# Exploring a nanobody's grip on a thiamine-binding domain protein

The surface this nanobody covers is mostly helical: two stretches of helix and their adjoining loops, mixing nonpolar side chains with polar and charged ones. It belongs to a thiamine-binding protein domain-containing protein from Spizellomycetales.

Target sequence: MKVVADFCLIPLGVGTSLTKYVAIVQQTLQASPHIKYLMHSCGTNIEGEWDHVMEAIKSCHTSLHTRHAVPRIHTTVRIGTRIDKDSSIQEKIDRVKSELESSSSSS

Starting nanobody: QVQLVESGGGLVQAGDSLRLSCAASGRTSNLIDMGWFRQAPGKERERVASIVLGIGITDYADSVKGRFTISRDNAKRTLYLQMNTLKPEDTAVYYCAALTAPARLYWGQGTQVTVSS

Predicted structure:
Amino acid sequence: MKVVADFCLIPLGVGTSLTKYVAIVQQTLQASPHIKYLMHSCGTNIEGEWDHVMEAIKSCHTSLHTRHAVPRIHTTVRIGTRIDKDSSIQEKIDRVKSELESSSSSS
Amino acid sequence: QVQLVESGGGLVQAGDSLRLSCAASGRTSNLIDMGWFRQAPGKERERVASIVLGIGITDYADSVKGRFTISRDNAKRTLYLQMNTLKPEDTAVYYCAALTAPARLYWGQGTQVTVSS
């Protein structure tokens, strides 16, 4: 089952600078097979098969907890699935752009 | 599918230095990091140091900060641990470790480090 999701991983107990941990998350996703991802200002979009997406998020937790001494992590995940059409991060963006162009030209 | 082989352990005196090496082979395309763990008799295995591949971010256990340095030679696919100012409490079997995405741990055979007072 294909998933298009967004997640925001917040390490706790690590001080106020999060850039290091965001970089580790991005490197972990770069190494993760069978998923696509796109960092944004409030988190990361991720897409792939359900098990691959969930395993990639788990890998971020595992790396931070076991290798980087992060004592606590809170991750919010928003998950979208559909069975009537294919879906992707880029396709969702493109559909909104097309609608905006249609509205401005036809109104 | 990652094989790890450690070397460089031995018996040294307190205050001495020692460098451990770990040769990595096999499929390494999905590695997130490499690192060193240690296990003293009767204790749990504990993290000593790690390095994130690609971006080079390192982390150290508090007990070794300032004394140990982790590094990697990408051309030789070799991980190093430089251990300075060794103490008797550093006595343990040291294991090279690798973490993949998806999360799986690979371990070497271990190398004994003994620090006498």

Numbering is sequential along each chain, not by an antibody scheme. Each trial makes replacements in the running best nanobody, within its binding loops, CDR1 to CDR3. All structures and outcomes are computed rather than measured, so they may be mistaken.

## Trial 1: L53I and A101M

Leu53 in CDR2 grazes target Gln27, while Ala101 in CDR3 rests against target Ala31 and Ser32. What do isoleucine and methionine do here?

Prediction: The pair is predicted to strengthen binding and is carried forward. Ile53 still grazes Gln27, while Met101 keeps alanine's contacts and adds target Ala56 and Ser59. That longer reach may explain the gain, though neither replacement is tested alone and binder Pro102 loses touch with target Pro33.

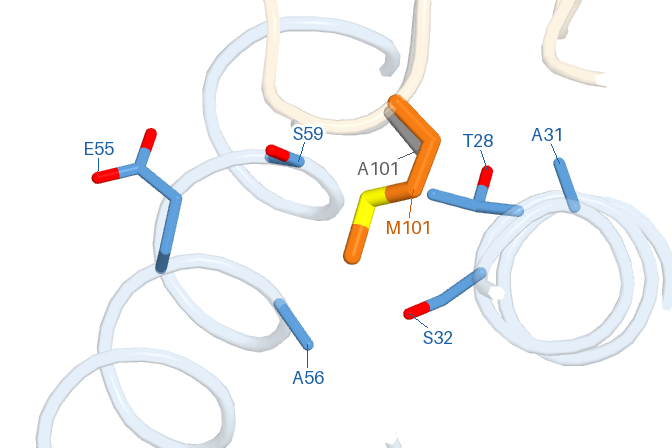
A101M near target Ala31, Ser32, Ala56 and Ser59, with the old side chain gray, the new one orange and the target blue. Throughout, dashed lines are the polar contacts of just the one model drawn; a bond that most other predictions lack is treated as absent in the text.

## Trial 2: D33I and I55V

Asp33 in CDR1 forms a salt bridge with target Arg67, and Ile55 in CDR2 lies against target Ala23 and Gln27. How do isoleucine and valine compare?

Prediction: This variant is expected to be a much weaker binder, with no reliable bound structure. Isoleucine cannot pair with arginine's charge, which may contribute.

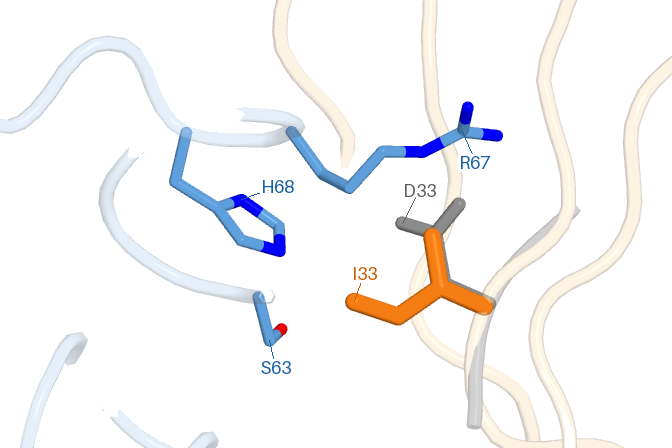
D33I overlaid on the earlier pose, beside target Arg67 and His68.

## Trial 3: S29Y, M34L and L105P

In CDR1, Ser29 brushes target Ala31 and Met34 brushes target Arg67, as does Leu105 in CDR3. What follows from changing all three?

Prediction: The trio is predicted to strengthen binding greatly, giving a new running best. Tyr29 and Pro105 make no lasting target contact and Leu34 remains marginal, but the backbone of binder Ala98 gains a hydrogen bond to Arg67. The benefit may be indirect, through loop shape.

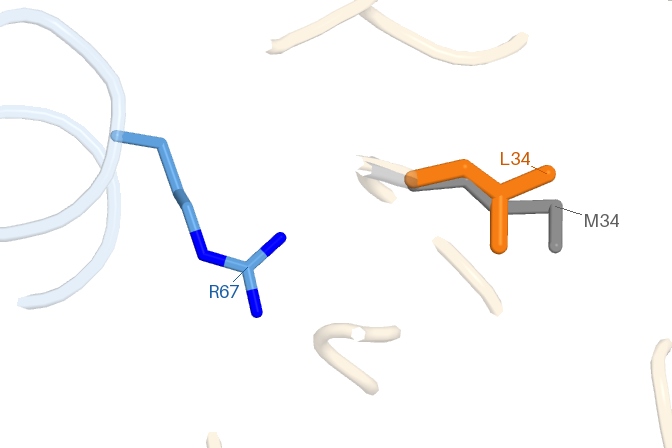
M34L beside target Arg67.

## Trial 4: L34V, G54R and A97G

Leu34 and CDR3's Ala97 skim target Arg67, and CDR2's Gly54 skims target Gln27. What if the first two shrink and the glycine becomes arginine?

Prediction: Binding is predicted to weaken sharply. Arg54 meets target Gln27 and Ala31, and binder Ile32 also reaches Gln27, so the contacts do not explain the loss.

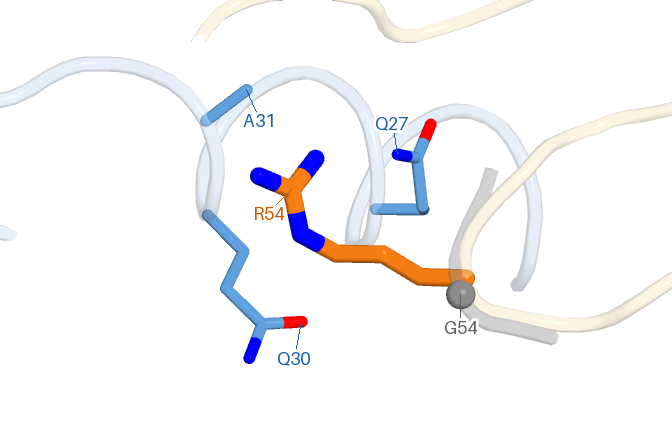
G54R near target Gln27, Gln30 and Ala31.

## Trial 5: D33Y, A97D and P102T

Asp33 pairs with target Arg67, Ala97 grazes it, and Pro102 leans on target Glu55. What if the acid moves to position 97, with tyrosine at 33 and threonine at 102?

Prediction: A far weaker binder is expected, and its placement is uncertain. The relocated charge may be unable to replace the original salt bridge.

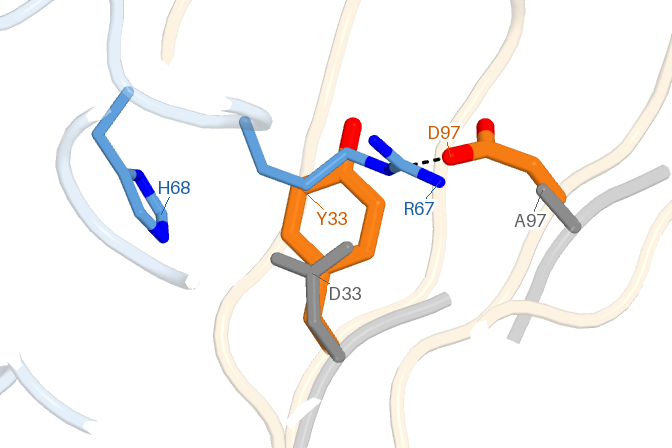
D33Y and A97D near target Arg67 and His68.

## Trial 6: I32D and L99P

Ile32 in CDR1 touches target Thr28, while Leu99 in CDR3 lies along target Ser63 and Arg67. How do aspartate and proline fare?

Prediction: They are predicted to weaken binding severely, leaving no dependable pose. Lost nonpolar packing or a backbone constrained by proline could be responsible.

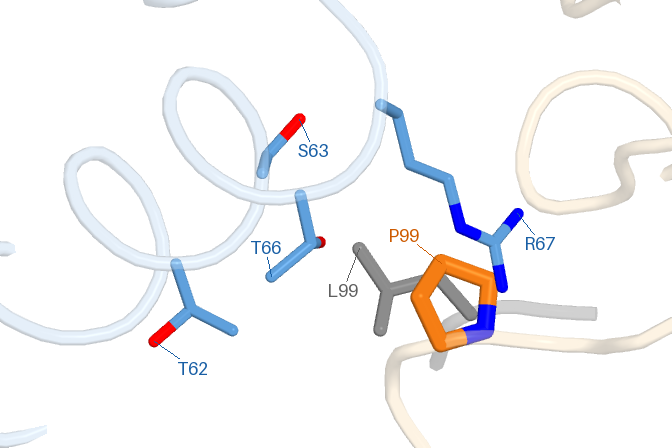
L99P overlaid on the earlier pose, near target Ser63 and Arg67.

## Trial 7: I55W, A98Q and A103H

Ile55 contacts target Ala23 and Gln27. In CDR3, the backbones of Ala98 and Ala103 hydrogen-bond to target Arg67 and Ser59, respectively. What does enlarging all three do?

Prediction: The result is expected to be a much weaker binder. No clear pose emerges, possibly because the added bulk prevents close backbone approach.

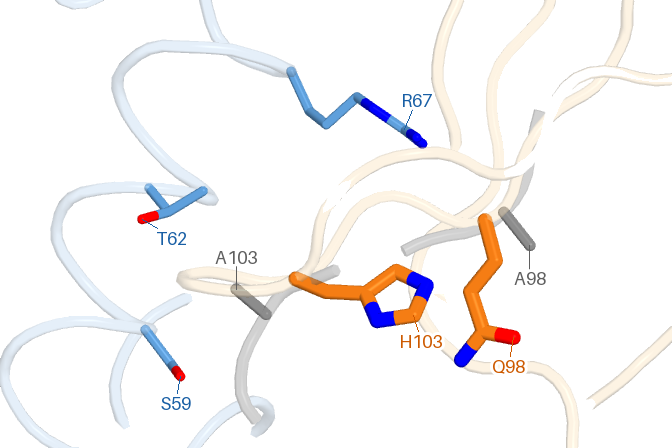
A103H and A98Q overlaid on the earlier pose, near target Ser59, Thr62 and Arg67.

## Trial 8: I57V and A103F

Ile57 in CDR2 covers target Lys20 and Ile24, and Ala103 sits against target Ser59 and Thr62. What happens when one shrinks and the other grows?

Prediction: Binding is predicted to weaken greatly, with no trustworthy pose. Valine may leave a gap, or phenylalanine may crowd the helix.

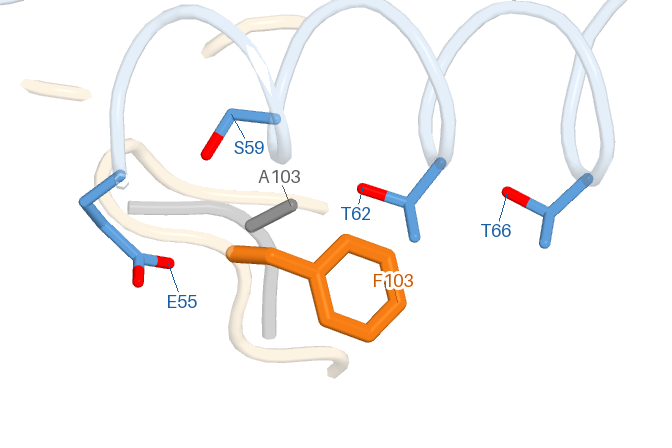
A103F near target Ser59 and Thr62.

## Trial 9: S50R, V52E and L99I

In CDR2, Ser50 hydrogen-bonds to target Arg67's backbone and Val52 touches target Ile24 and Gln27. Leu99 meets target Ser63 and Arg67. What do two new charges and a leucine isomer bring?

Prediction: This is expected to be a far weaker binder, and its contacts are unresolved. Arginine might repel Arg67, while glutamate seems poorly suited to nonpolar Ile24.

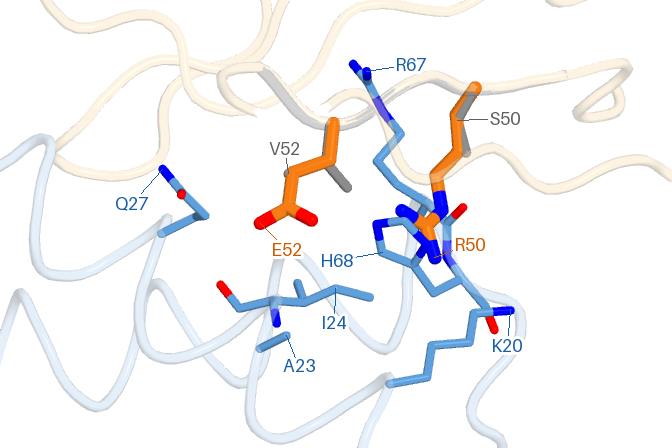
V52E and S50R overlaid on the earlier pose, near target Ile24, Gln27 and Arg67.

## Trial 10: A98N and L99N

Ala98 holds target Arg67 through its backbone, and Leu99 rests against the same residue. How does a pair of asparagines compare?

Prediction: The replacements are predicted to weaken binding markedly, without a settled pose. Polar amides may be poor substitutes for nonpolar packing along arginine's carbon chain.

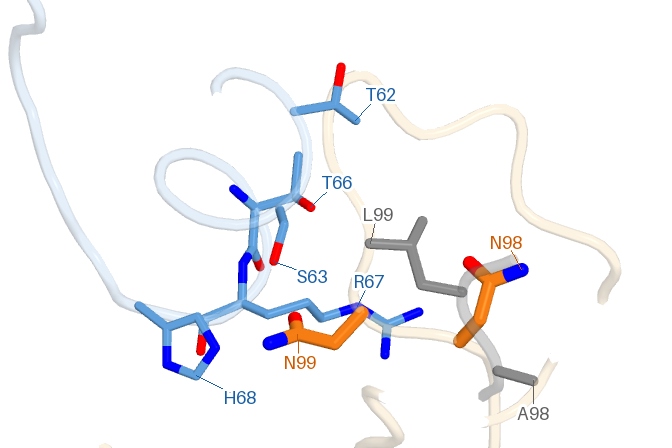
L99N and A98N overlaid on the earlier pose, near target Ser63 and Arg67.

## Trial 11: A98Y and M101H

Ala98 bonds to target Arg67, and Met101 spans target Ala31, Ser32, Ala56 and Ser59. What if both become aromatic?

Prediction: A much weaker binder is expected. His101 trades Ala31 for target Pro33 and Glu55 and hydrogen-bonds to Ser59, and binder Asn30 reaches Pro33. Tyr98, however, loses the backbone bond to Arg67, which may outweigh those additions.

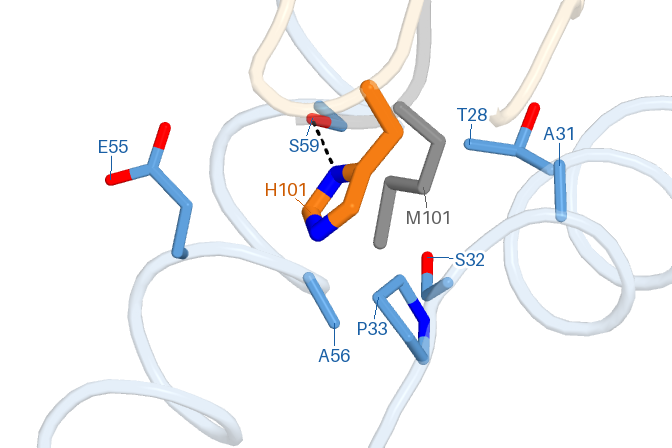
M101H among target Ser32, Pro33, Glu55, Ala56 and Ser59.

## Trial 12: L34K and G35R

Leu34 and Gly35 in CDR1 only brush target Arg67. What is the effect of making both basic?

Prediction: Binding is predicted to weaken steeply, and the nanobody cannot be placed reliably. The long, positive side chains could repel Arg67 or disturb the nanobody's fold.

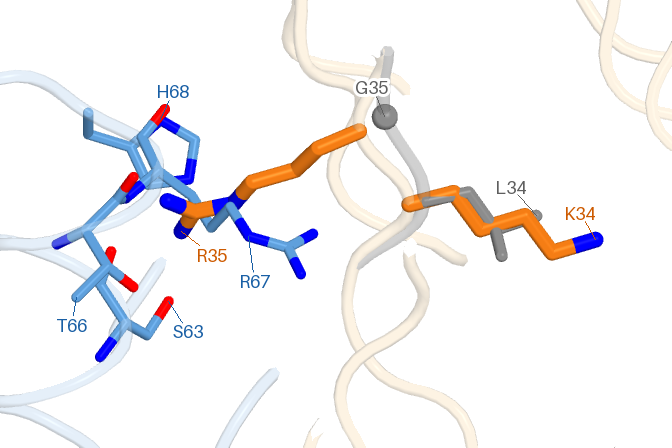
G35R and L34K overlaid on the earlier pose, near target Arg67.

## Trial 13: I53L and D59G

Ile53 grazes target Gln27. Asp59 in CDR2 makes a salt bridge to target Lys20 and a hydrogen bond to target His68. What do leucine and glycine change?

Prediction: The variant is expected to be a far weaker binder. Leu53 still grazes Gln27, but Gly59 holds no lasting contact. Losing those polar links is a plausible cause, though it is not isolated.

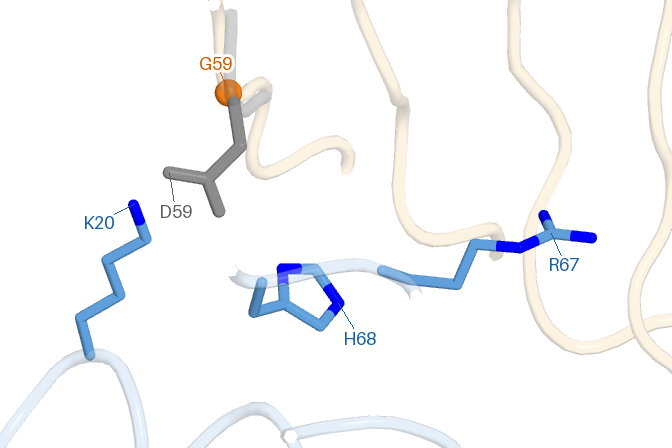
D59G near target Lys20 and His68.

## Trial 14: V52I and I55L

Val52 touches target Ile24, Ile55 touches target Ala23, and both meet target Gln27. How do similar nonpolar residues perform?

Prediction: They are predicted to weaken binding. Ile52 adds target His68, while Leu55 gains a backbone hydrogen bond to Gln27 but leaves Ala23. Side-chain shape apparently matters here.

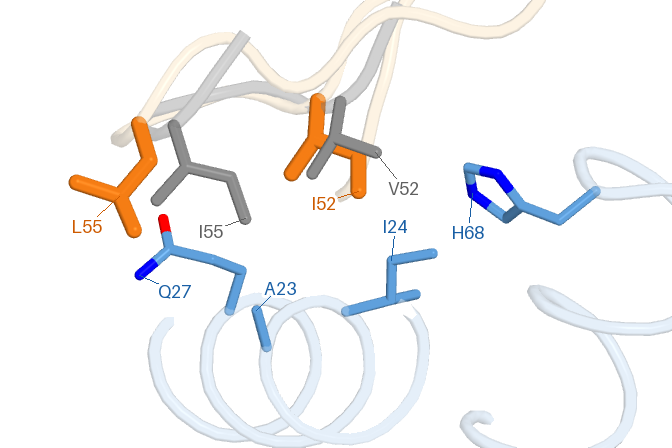
V52I and I55L near target Ala23, Ile24, Gln27 and His68.

## Trial 15: I32L and M101S

Ile32 rests on target Thr28, and Met101 stretches from target Ala31 and Ser32 to Ala56 and Ser59. What comes of leucine and serine?

Prediction: A weaker binder is expected. Leu32 keeps Thr28, Ser101 hydrogen-bonds to Ala31's backbone, and binder Ile53's backbone bonds to target Gln27. These bonds may not repay the loss of methionine's reach.

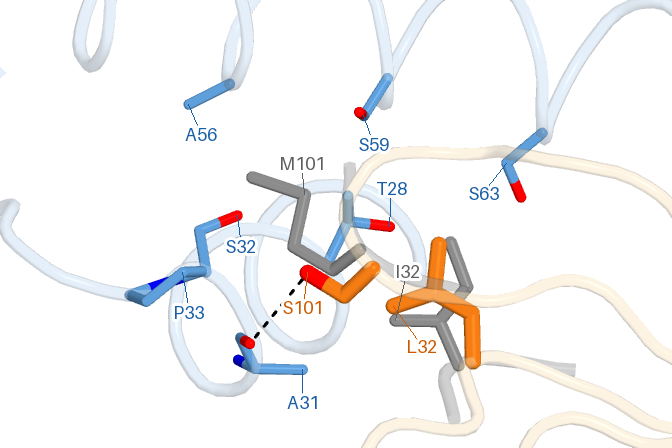
M101S and I32L near target Thr28, Ala31, Ala56 and Ser59.

## Trial 16: T58W and P102N

Thr58 in CDR2 skims target Lys20, and Pro102 contacts target Glu55. How do tryptophan and asparagine affect things?

Prediction: Together they are predicted to weaken binding greatly, with no convincing pose. Tryptophan's bulk or a looser CDR3 might be the cause.

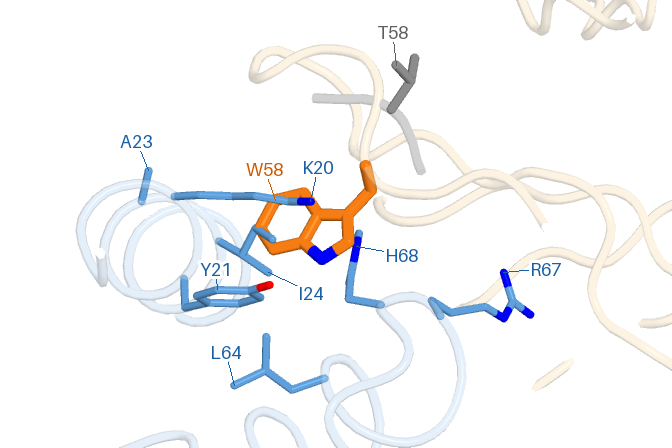
T58W overlaid on the earlier pose, near target Lys20, Ile24 and His68.

## Trial 17: I53L, I55L and A103K

Ile53 grazes target Gln27, Ile55 presses against it, and Ala103 adjoins target Ser59 and Thr62. What about two leucines and a lysine?

Prediction: This design is expected to be a much weaker binder, with uncertain placement. Lysine, like histidine and phenylalanine, may be too large for position 103.

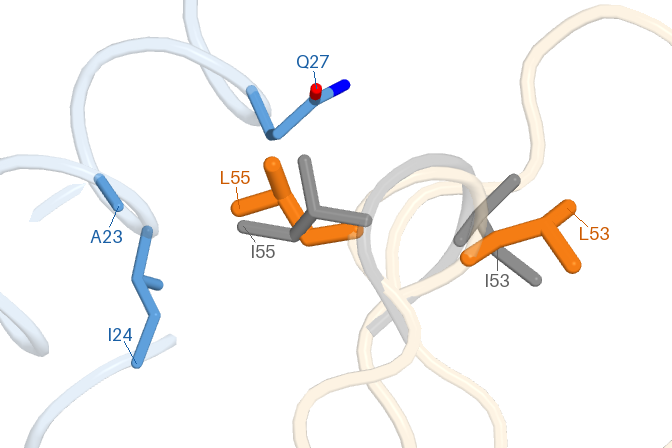
I55L and I53L overlaid on the earlier pose, near target Ala23, Ile24 and Gln27.

## Trial 18: I55N, A98E and P102Y

Ile55 covers target Ala23 and Gln27, Ala98 bonds to target Arg67, and Pro102 meets target Glu55. What do asparagine, glutamate and tyrosine offer?

Prediction: Binding is predicted to weaken sharply, and no firm pose results. Any attraction between glutamate and Arg67 may be outweighed by disrupted packing.

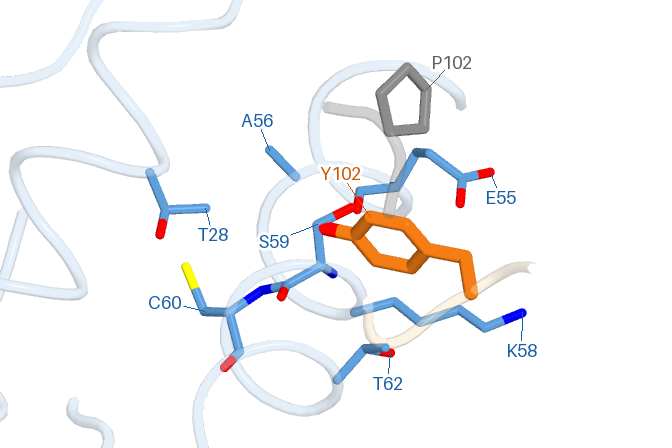
P102Y overlaid on the earlier pose, near target Glu55, Lys58 and Ser59.

## Trial 19: A97V and P102L

Ala97 brushes target Arg67, while Pro102 sits on target Glu55. What happens with larger nonpolar residues?

Prediction: A far weaker binder is expected. Val97 now presses on Arg67, but binder Ala98 loses its bond there, and Leu102 only grazes target Glu55 and Ser59. Binder Met101 trades packing against target Ala56 and Ser59 for target Pro33 and a backbone bond to Ser59. CDR3 appears to shift unfavorably.

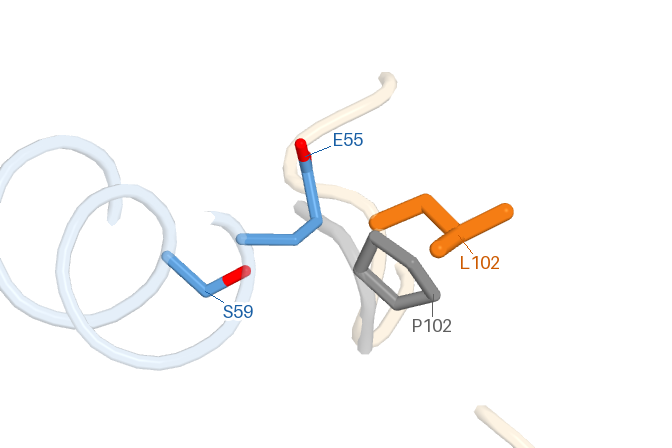
P102L near target Glu55 and Ser59.

## The overall best design

The trial 3 design, carrying S29Y, M34L, L53I, A101M and L105P, is expected to be a much stronger binder than the start. Confidence in its modelled interface is moderate.

Final nanobody: QVQLVESGGGLVQAGDSLRLSCAASGRTYNLIDLGWFRQAPGKERERVASIVIGIGITDYADSVKGRFTISRDNAKRTLYLQMNTLKPEDTAVYYCAALTMPARPYWGQGTQVTVSS

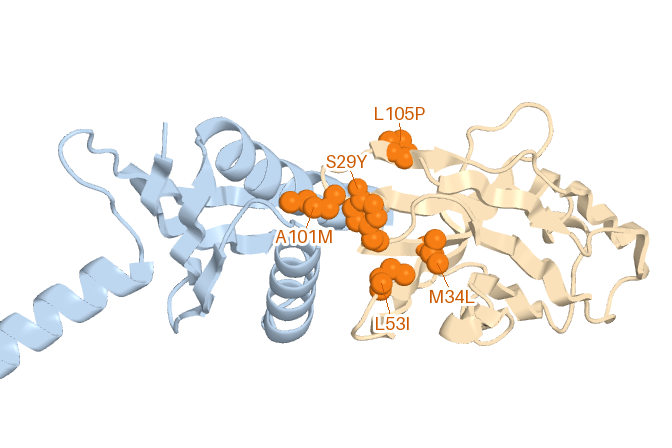
The final complex, with the target pale blue, the binder pale orange and side chains that differ from the start as orange spheres.

## What this target wants

The predictions favor surrounding target Arg67: an acid at binder position 33, hydrogen bonds from Ser50 and the Ala98 backbone, and packing from Leu99 and framework residues Phe37 and Arg47. A second binder acid, Asp59, engages target Lys20 and His68.

Along the helix from target Lys20 to Thr28, they favor the binder's branched, nonpolar Ile32, Val52, Ile55 and Ile57. In CDR3 they favor long, flexible methionine at 101, proline at 102 and small alanines at 97, 98 and 103.

Because replacements come in groups, these individual preferences are inferences. Overall, the predictions argue against removing either acid, adding positive charge near target Arg67, or enlarging the CDR3 alanines.